The target is an ester cyclase from an unclassified Nocardioides, possibly a single domain of it: MSSYDATAVAESIATRLWTKHDRDAIGEIFADDVVYRDVAWDYTLTGHAGVLGYVDKVLGGIPDFTETIEDVLDVRPGTVVARWRYAGTFTSDRITKAFDLPGTSVITVREDGLVSSNVDYYSADAFLAALDWVYPTVESLAGRER

The starting design is an 84-residue minibinder: SEEKVPVSPKSYHNIAYLAMALWFASPAKPESSIKRLISVIEEIEIDNKELRNKLQYIKDELENNPDADYDELFELALDILEKV

Computed backbone of the complex, before any changes:
Amino acid sequence: MSSYDATAVAESIATRLWTKHDRDAIGEIFADDVVYRDVAWDYTLTGHAGVLGYVDKVLGGIPDFTETIEDVLDVRPGTVVARWRYAGTFTSDRITKAFDLPGTSVITVREDGLVSSNVDYYSADAFLAALDWVYPTVESLAGRER
Amino acid sequence: SEEKVPVSPKSYHNIAYLAMALWFASPAKPESSIKRLISVIEEIEIDNKELRNKLQYIKDELENNPDADYDELFELALDILEKV
């Protein structure tokens, strides 16, 4: 049985990585070969560089991004489930829209306390809706004007 | 979001979902992300000459400029989608 604090693990990801944007924490949170998957957008990142590149992309579009833990389940040795909210203001040349939405992570923790896997589950549809992320009717796709 | 979508929900979600998914994927796969987005745009019948010229500019940059700024070109492609 691993000797880790499930809440501390989840809070390190939410607070140190996503909310405080502390790049130097990457090696204190994640194994060198971490697998970080986002199910909503169907992509997978590997290693510290992969995770940091993703964080950089998100913060580039959402500079005030936060993740806040709502609940943590210590499911079994090496497995933590965190229920959280992610919030911020998506800012681009085209839109500026605030959001605050729920999500869940399944986190795999090694015996040394480092995260080897993180899988984020949340609704892509909810995110698109919160941003009013639409493209106007294209006649060939819609069959007629709206 | 039943009342704010000007196109059918199925059509709207497919394009918007793909564009956002590619936006998130672009740091890891910058060239393939922009090329896939271009492929989606090319399936749209674009009547606007300015937008067609912008699309051609993006394609020319991808083909001819080894130092192309993929992030910049991706944002230009999103602008085309908004305006079609």

The site spans several parts of the target. Its helices supply Lys57, Val58, Phe127, Leu128 and Leu131, its strands Asp42, Tyr43, Thr44 and Phe90, and its loops Trp41, Arg94, Trp133 and Tyr135. Much of this surface is aromatic or otherwise hydrophobic, with charged residues scattered through it.

All structures and outcomes here are model predictions, not experimental results. Each step makes one mutation in the binder and compares it with the parent sequence, meaning the best design so far. At first that is the starting design, which cannot be placed on the target with confidence.

The first step is L78I, in the binder's helix 4. Think of it as a downgrade to predicted binding. Neither version has a reliable pose, so there are no contacts to compare. Isoleucine is as hydrophobic as leucine but branches next to the backbone, which generally suits a helix less well and may be the cost here.

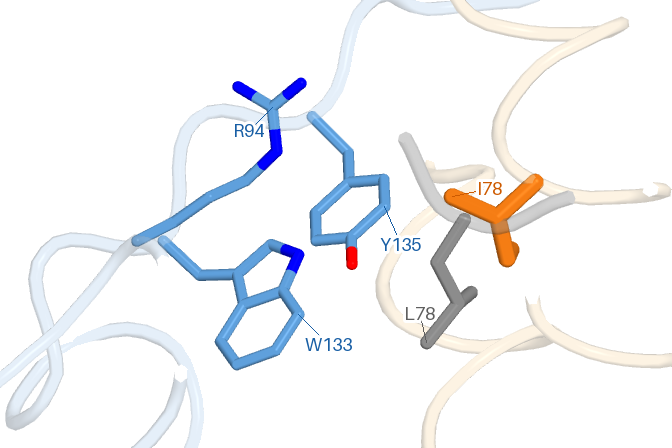
L78I near target Arg94, Trp133 and Tyr135, with the old side chain in gray, the new one in orange and the target's residues in blue. In every panel, a dashed line is a polar contact in that particular model; a bond that most other predictions lack is treated as absent in the text.

The predicted effect of Y17L, in helix 1, is that binding gets weaker. The mutation replaces a flat ring and its hydroxyl with a smaller aliphatic group. The binder's placement remains uncertain, so the loss cannot be traced to any partner on the target.

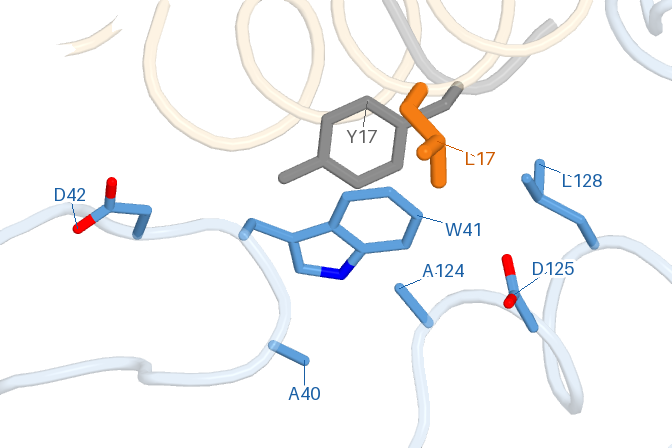
Y17L with target Ala40, Trp41, Asp42, Ala124, Asp125 and Leu128.

At the same position, Y17F brings a predicted loss in complex formation, again without a trustworthy pose. Phenylalanine keeps the ring and gives up only the hydroxyl. Since both replacements lack that group, a reasonable inference is that it contributes something, and the parent sequence keeps Tyr17.

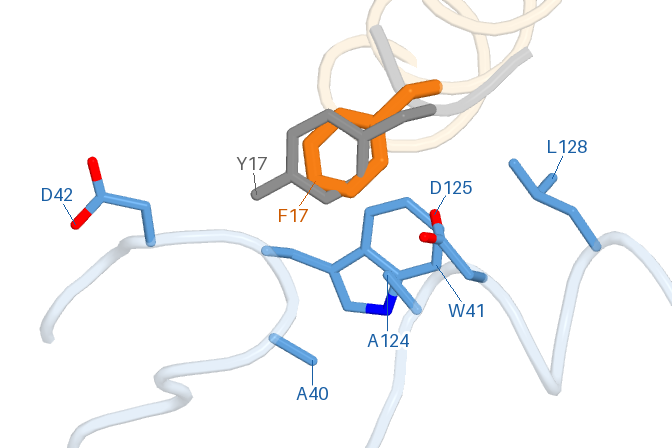
Y17F with target Ala40, Trp41, Asp42, Ala124, Asp125 and Leu128.

With E82I, near the end of helix 4, modelled binding worsens. A negatively charged, helix-friendly side chain becomes a branched hydrophobic one. Either the charge or the helix preference could matter, but with no settled pose before or after, contacts cannot decide between them.

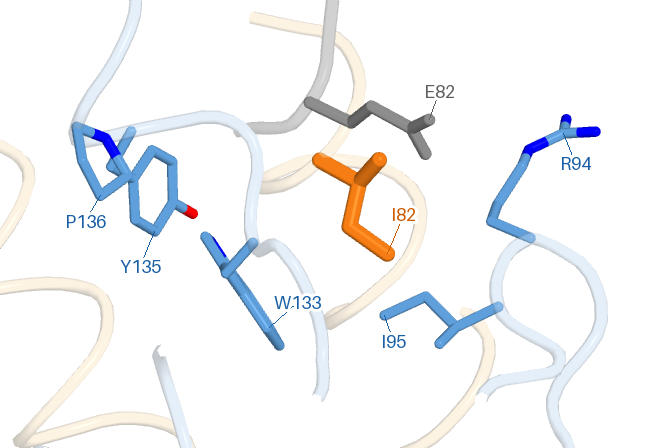
E82I beside target Arg94, Ile95, Trp133, Tyr135 and Pro136.

Next comes P6A, in the loop before helix 1, which counts as a downgrade to predicted binding. The binder still has no well-defined position. Proline restricts the backbone, so alanine may leave this loop looser, though that is only an inference from general chemistry.

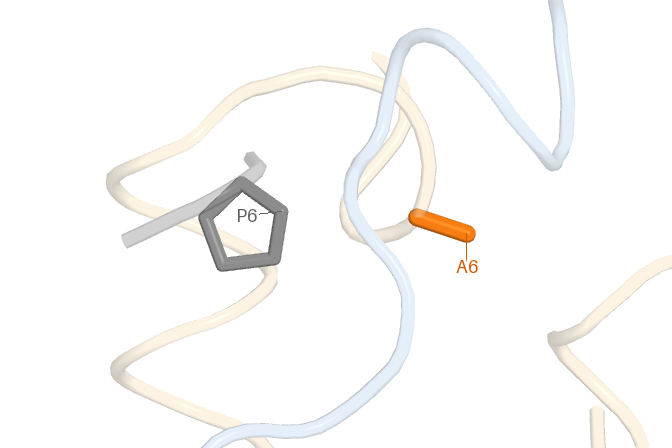
P6A, with the old binder laid onto the new pose and no target residue close enough to draw.

The expected effect of K59L, in helix 3, is that binding gets much stronger. The binder now takes up a definite pose, with helices 1 and 4 against the target, yet its Leu59 makes no lasting contact across the interface. The benefit is therefore probably indirect: leucine might improve the binder's own packing and steady the helices that do the binding. K59L is carried forward into the parent sequence.

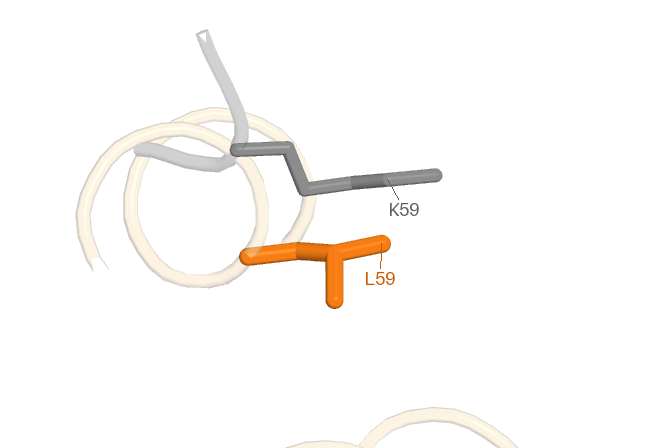
K59L, with the old binder laid onto the new pose and no target residue within drawing range.

For Y70R, in helix 4, the predicted consequence is a large loss in complex formation. The binder's Tyr70 has no persistent contact with the target, but with arginine in its place the pose becomes uncertain again. No direct contact explains this. The aromatic ring may support the binder's structure in a way that a flexible, charged side chain cannot.

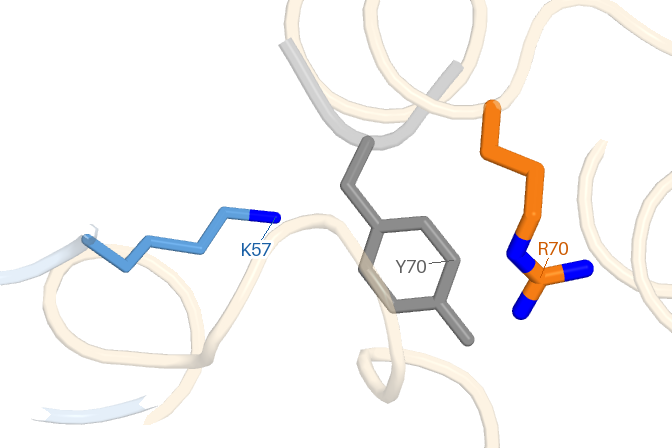
Y70R near target Lys57, with the variant laid onto the earlier design's pose.

Predicted binding worsens with V84L, at the binder's C-terminus. Valine has no regular partner on the target, and leucine only grazes target Arg144. Elsewhere, binder Val5 gains packing on target Tyr135 and Pro136, and binder Phe24 on target Tyr43, while binder Glu75 loses a backbone hydrogen bond to target Arg94. That bond may be worth more than the added packing, but the contacts give no clear explanation.

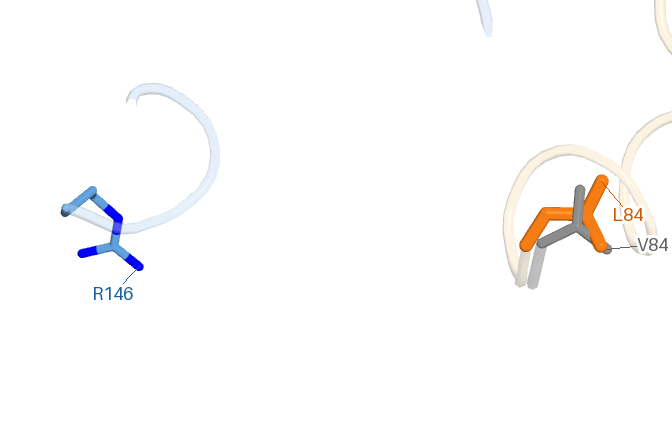
V84L alongside target Arg146.

Think of A16D, in helix 1, as a severe downgrade to modelled binding. In the parent sequence, Ala16 rests its methyl group against target Leu128 and Trp133. With aspartate, the binder no longer has a dependable pose. Burying a carboxylate means stripping away its water, and these hydrophobic neighbors probably offer little in return.

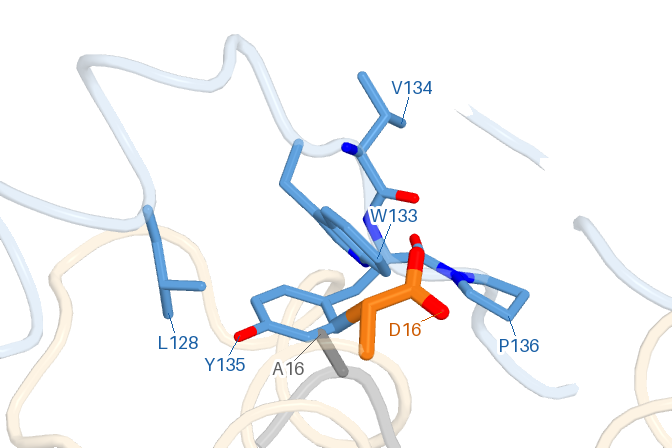
A16D facing target Leu128, Trp133, Val134, Tyr135 and Pro136.

The effect of A21P, further along helix 1, is that predicted binding gets much weaker. Binder Ala21 only brushes target Trp41, whereas proline packs against it and makes a backbone hydrogen bond to target Tyr43. Binder Pro30 also gains contact with that tyrosine. However, the pose shifts, and binder Met20 comes away from target Leu128 and Leu131. Proline lacks the amide hydrogen that a helix needs, so it plausibly distorts this one at a cost that outweighs the local gains.

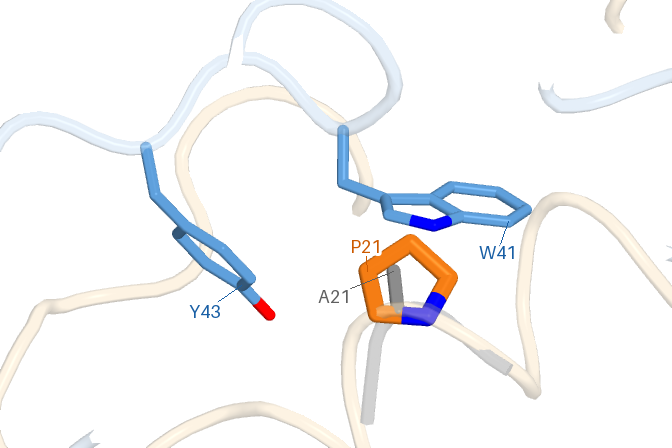
A21P next to target Trp41 and Tyr43.

F74M, in helix 4, leads to a large predicted loss in complex formation. Binder Phe74 packs against target Phe90, and methionine keeps no stable contact in its place. Binder Tyr12 and Ala19 also lose their packing on target Trp133. Binder Ser32 picks up target Asp42, and binder Glu75 escapes the like charge of target Asp93, but these changes do not compensate. Hydrophobicity alone seems insufficient here, with the ring's broad, rigid shape probably helping to seat both helices.

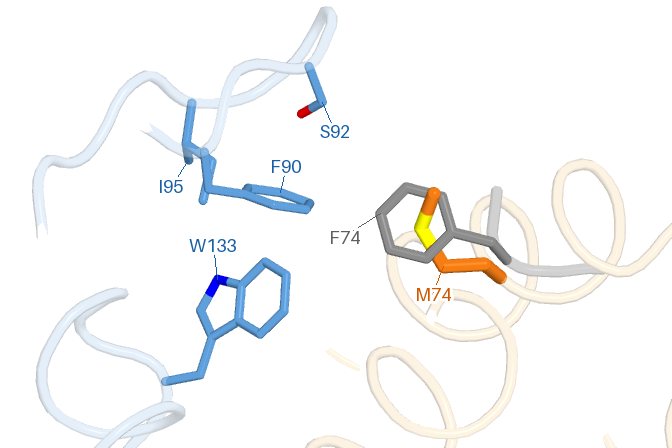
F74M with target Phe90, Ser92, Ile95 and Trp133.

Back at position 16, expected binding worsens with A16L, though less than with aspartate. Leucine keeps alanine's contact with target Trp133 but loses Leu128, and the pose moves. Binder Pro9, Tyr17 and Ala21 gain packing on target Leu141, Leu128 and Trp41, respectively. Meanwhile, binder Val7 and Pro9 let go of target Tyr135, and binder Tyr12 leaves target Trp133. Together, the two substitutions suggest a tight space that suits a side chain both small and nonpolar.

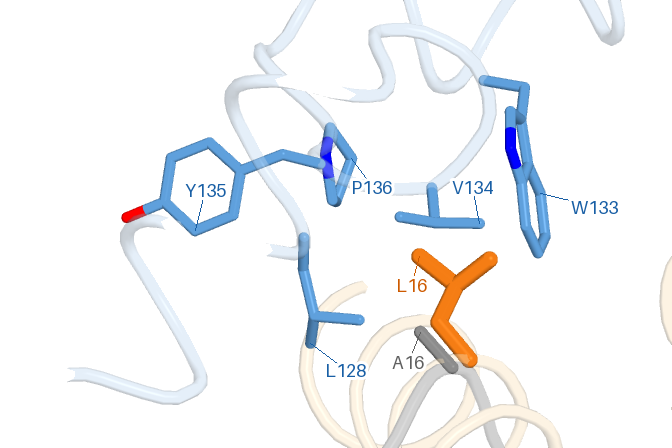
A16L facing target Leu128, Trp133, Val134, Tyr135 and Pro136.

Y12K, early in helix 1, is best read as neutral for predicted binding. Binder Tyr12 lies against target Trp133, Val134 and Tyr135, while lysine makes only glancing contact with Trp133. Binder Val7 and Pro9 lose their hold on target Tyr135, and binder Trp23 leaves target Ile62. In exchange, binder His13 packs on target Asp125 and Val134, and binder Tyr17 on target Leu128. The changes appear to cancel, so a residue with many neighbors can still be replaceable. With no clear gain, the parent sequence retains tyrosine.

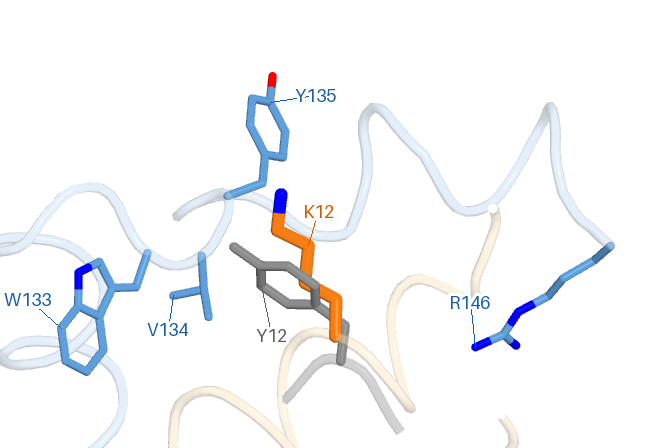
Y12K beside target Trp133, Val134, Tyr135 and Arg146.

The computed effect of Y70W, in helix 4, is that binding gets stronger. Like tyrosine, tryptophan has no sustained contact with the target, and the changes appear elsewhere. At the end of helix 1, binder Ala25 now packs on target Tyr43, binder Ser26 hydrogen-bonds to target Lys57, and binder Pro27 meets target Gly53. Binder Trp23 loses target Ile62, and binder Glu75 no longer sits close to the like-charged target Asp93. Taken with Y70R, this suggests that a large aromatic residue here helps position the binding surface. Y70W joins K59L in the parent sequence.

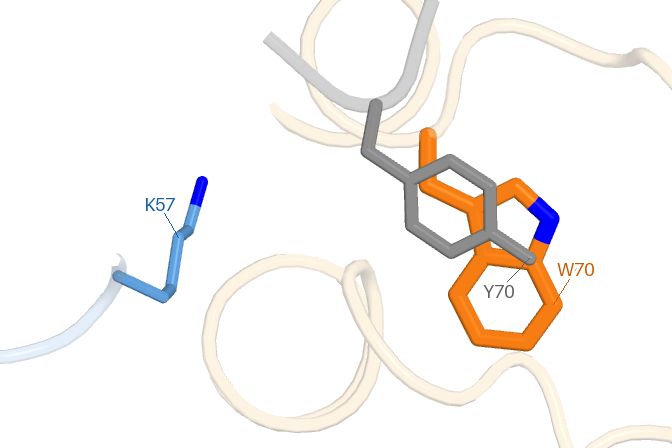
Y70W near target Lys57.

For K49E, in helix 3, the prediction is essentially no difference in complex formation. Neither lysine nor glutamate engages the target consistently. Tolerance of a charge reversal is what one would expect of a position facing solvent, and the parent sequence keeps Lys49.

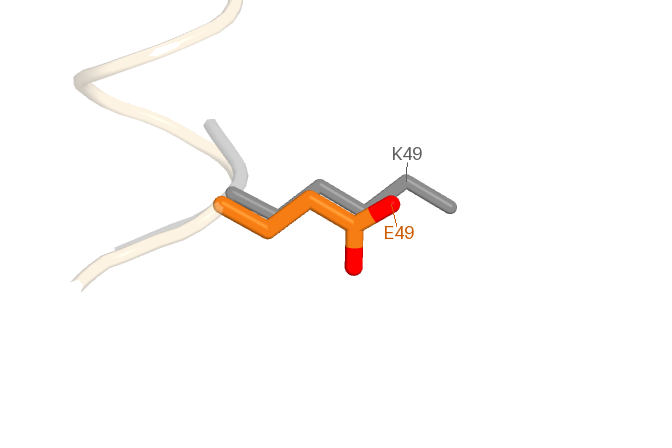
K49E, with no target residue near enough to be drawn.

Modelled binding improves with P30D, in the loop between helices 1 and 2. Aspartate preserves proline's packing on target Tyr43 and adds a hydrogen bond to the backbone of target Thr44. Binder Ala28 gains packing on target Tyr43 and Leu45, and binder Trp23 returns to target Ile62, although binder Ser33 gives up a hydrogen bond to the backbone of target Asp42. The likely difference from A16D is the setting, because here the carboxylate finds a polar partner along a strand. This mutation is kept.

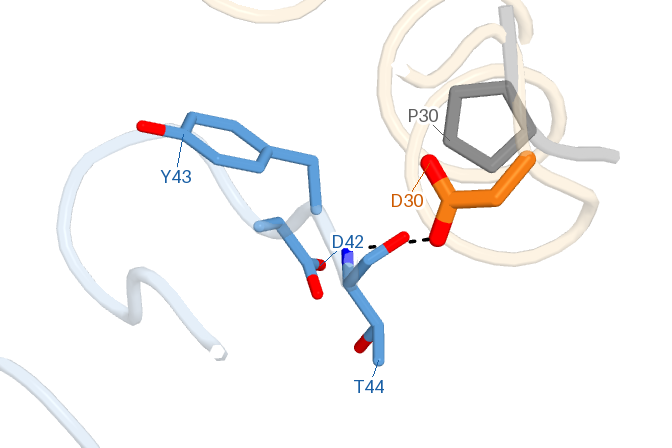
P30D against target Asp42, Tyr43 and Thr44.

The best design overall combines K59L, Y70W and P30D, and it has a confidently modelled interface and far better predicted binding than the start: SEEKVPVSPKSYHNIAYLAMALWFASPAKDESSIKRLISVIEEIEIDNKELRNKLQYILDELENNPDADWDELFELALDILEKV

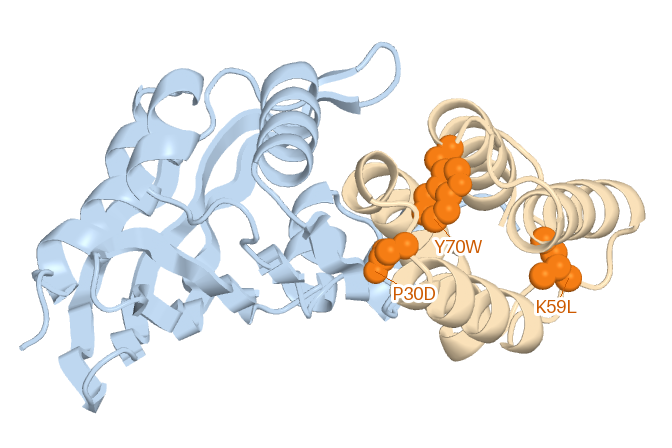
The whole final complex, with the target in pale blue, the binder in pale orange and the side chains that differ from the start as orange spheres.

For this target, the predictions favor an unbroken helix 1 with a largely hydrophobic face. Binder Met20 sits at its center, among target Trp41, Phe90, Phe127, Leu128, Leu131 and Trp133. Binder Trp23 and Phe24 extend the patch to target Val58 and its neighbors, though none of these three positions is tested by mutation. Position 16 favors small, nonpolar alanine against target Leu128 and Trp133, and position 74 favors an aromatic ring against target Phe90. Tyrosine is preferred at 17, where in the final model it packs on target Trp41 and hydrogen-bonds to the backbone of target Ala40. Leucine is preferred to isoleucine at 78, which lies against target Ile95 and Trp133.

Around that core, the models favor matched polar groups. Binder Asp30 and Ser32 hydrogen-bond along the target strand carrying Asp42 and Thr44. Binder Asp71 forms a salt bridge with target Lys57, and binder Glu75, Asp79 and Glu82 do so with target Arg94. Away from direct contact, leucine at 59 and tryptophan at 70 appear to support the pose, while positions 12 and 49 tolerate the changes tried. The predictions argue against leucine at 84, alanine at 6 and bulk at 16, and most strongly against aspartate at 16, proline at 21, and giving up the aromatic ring at 70 or 74.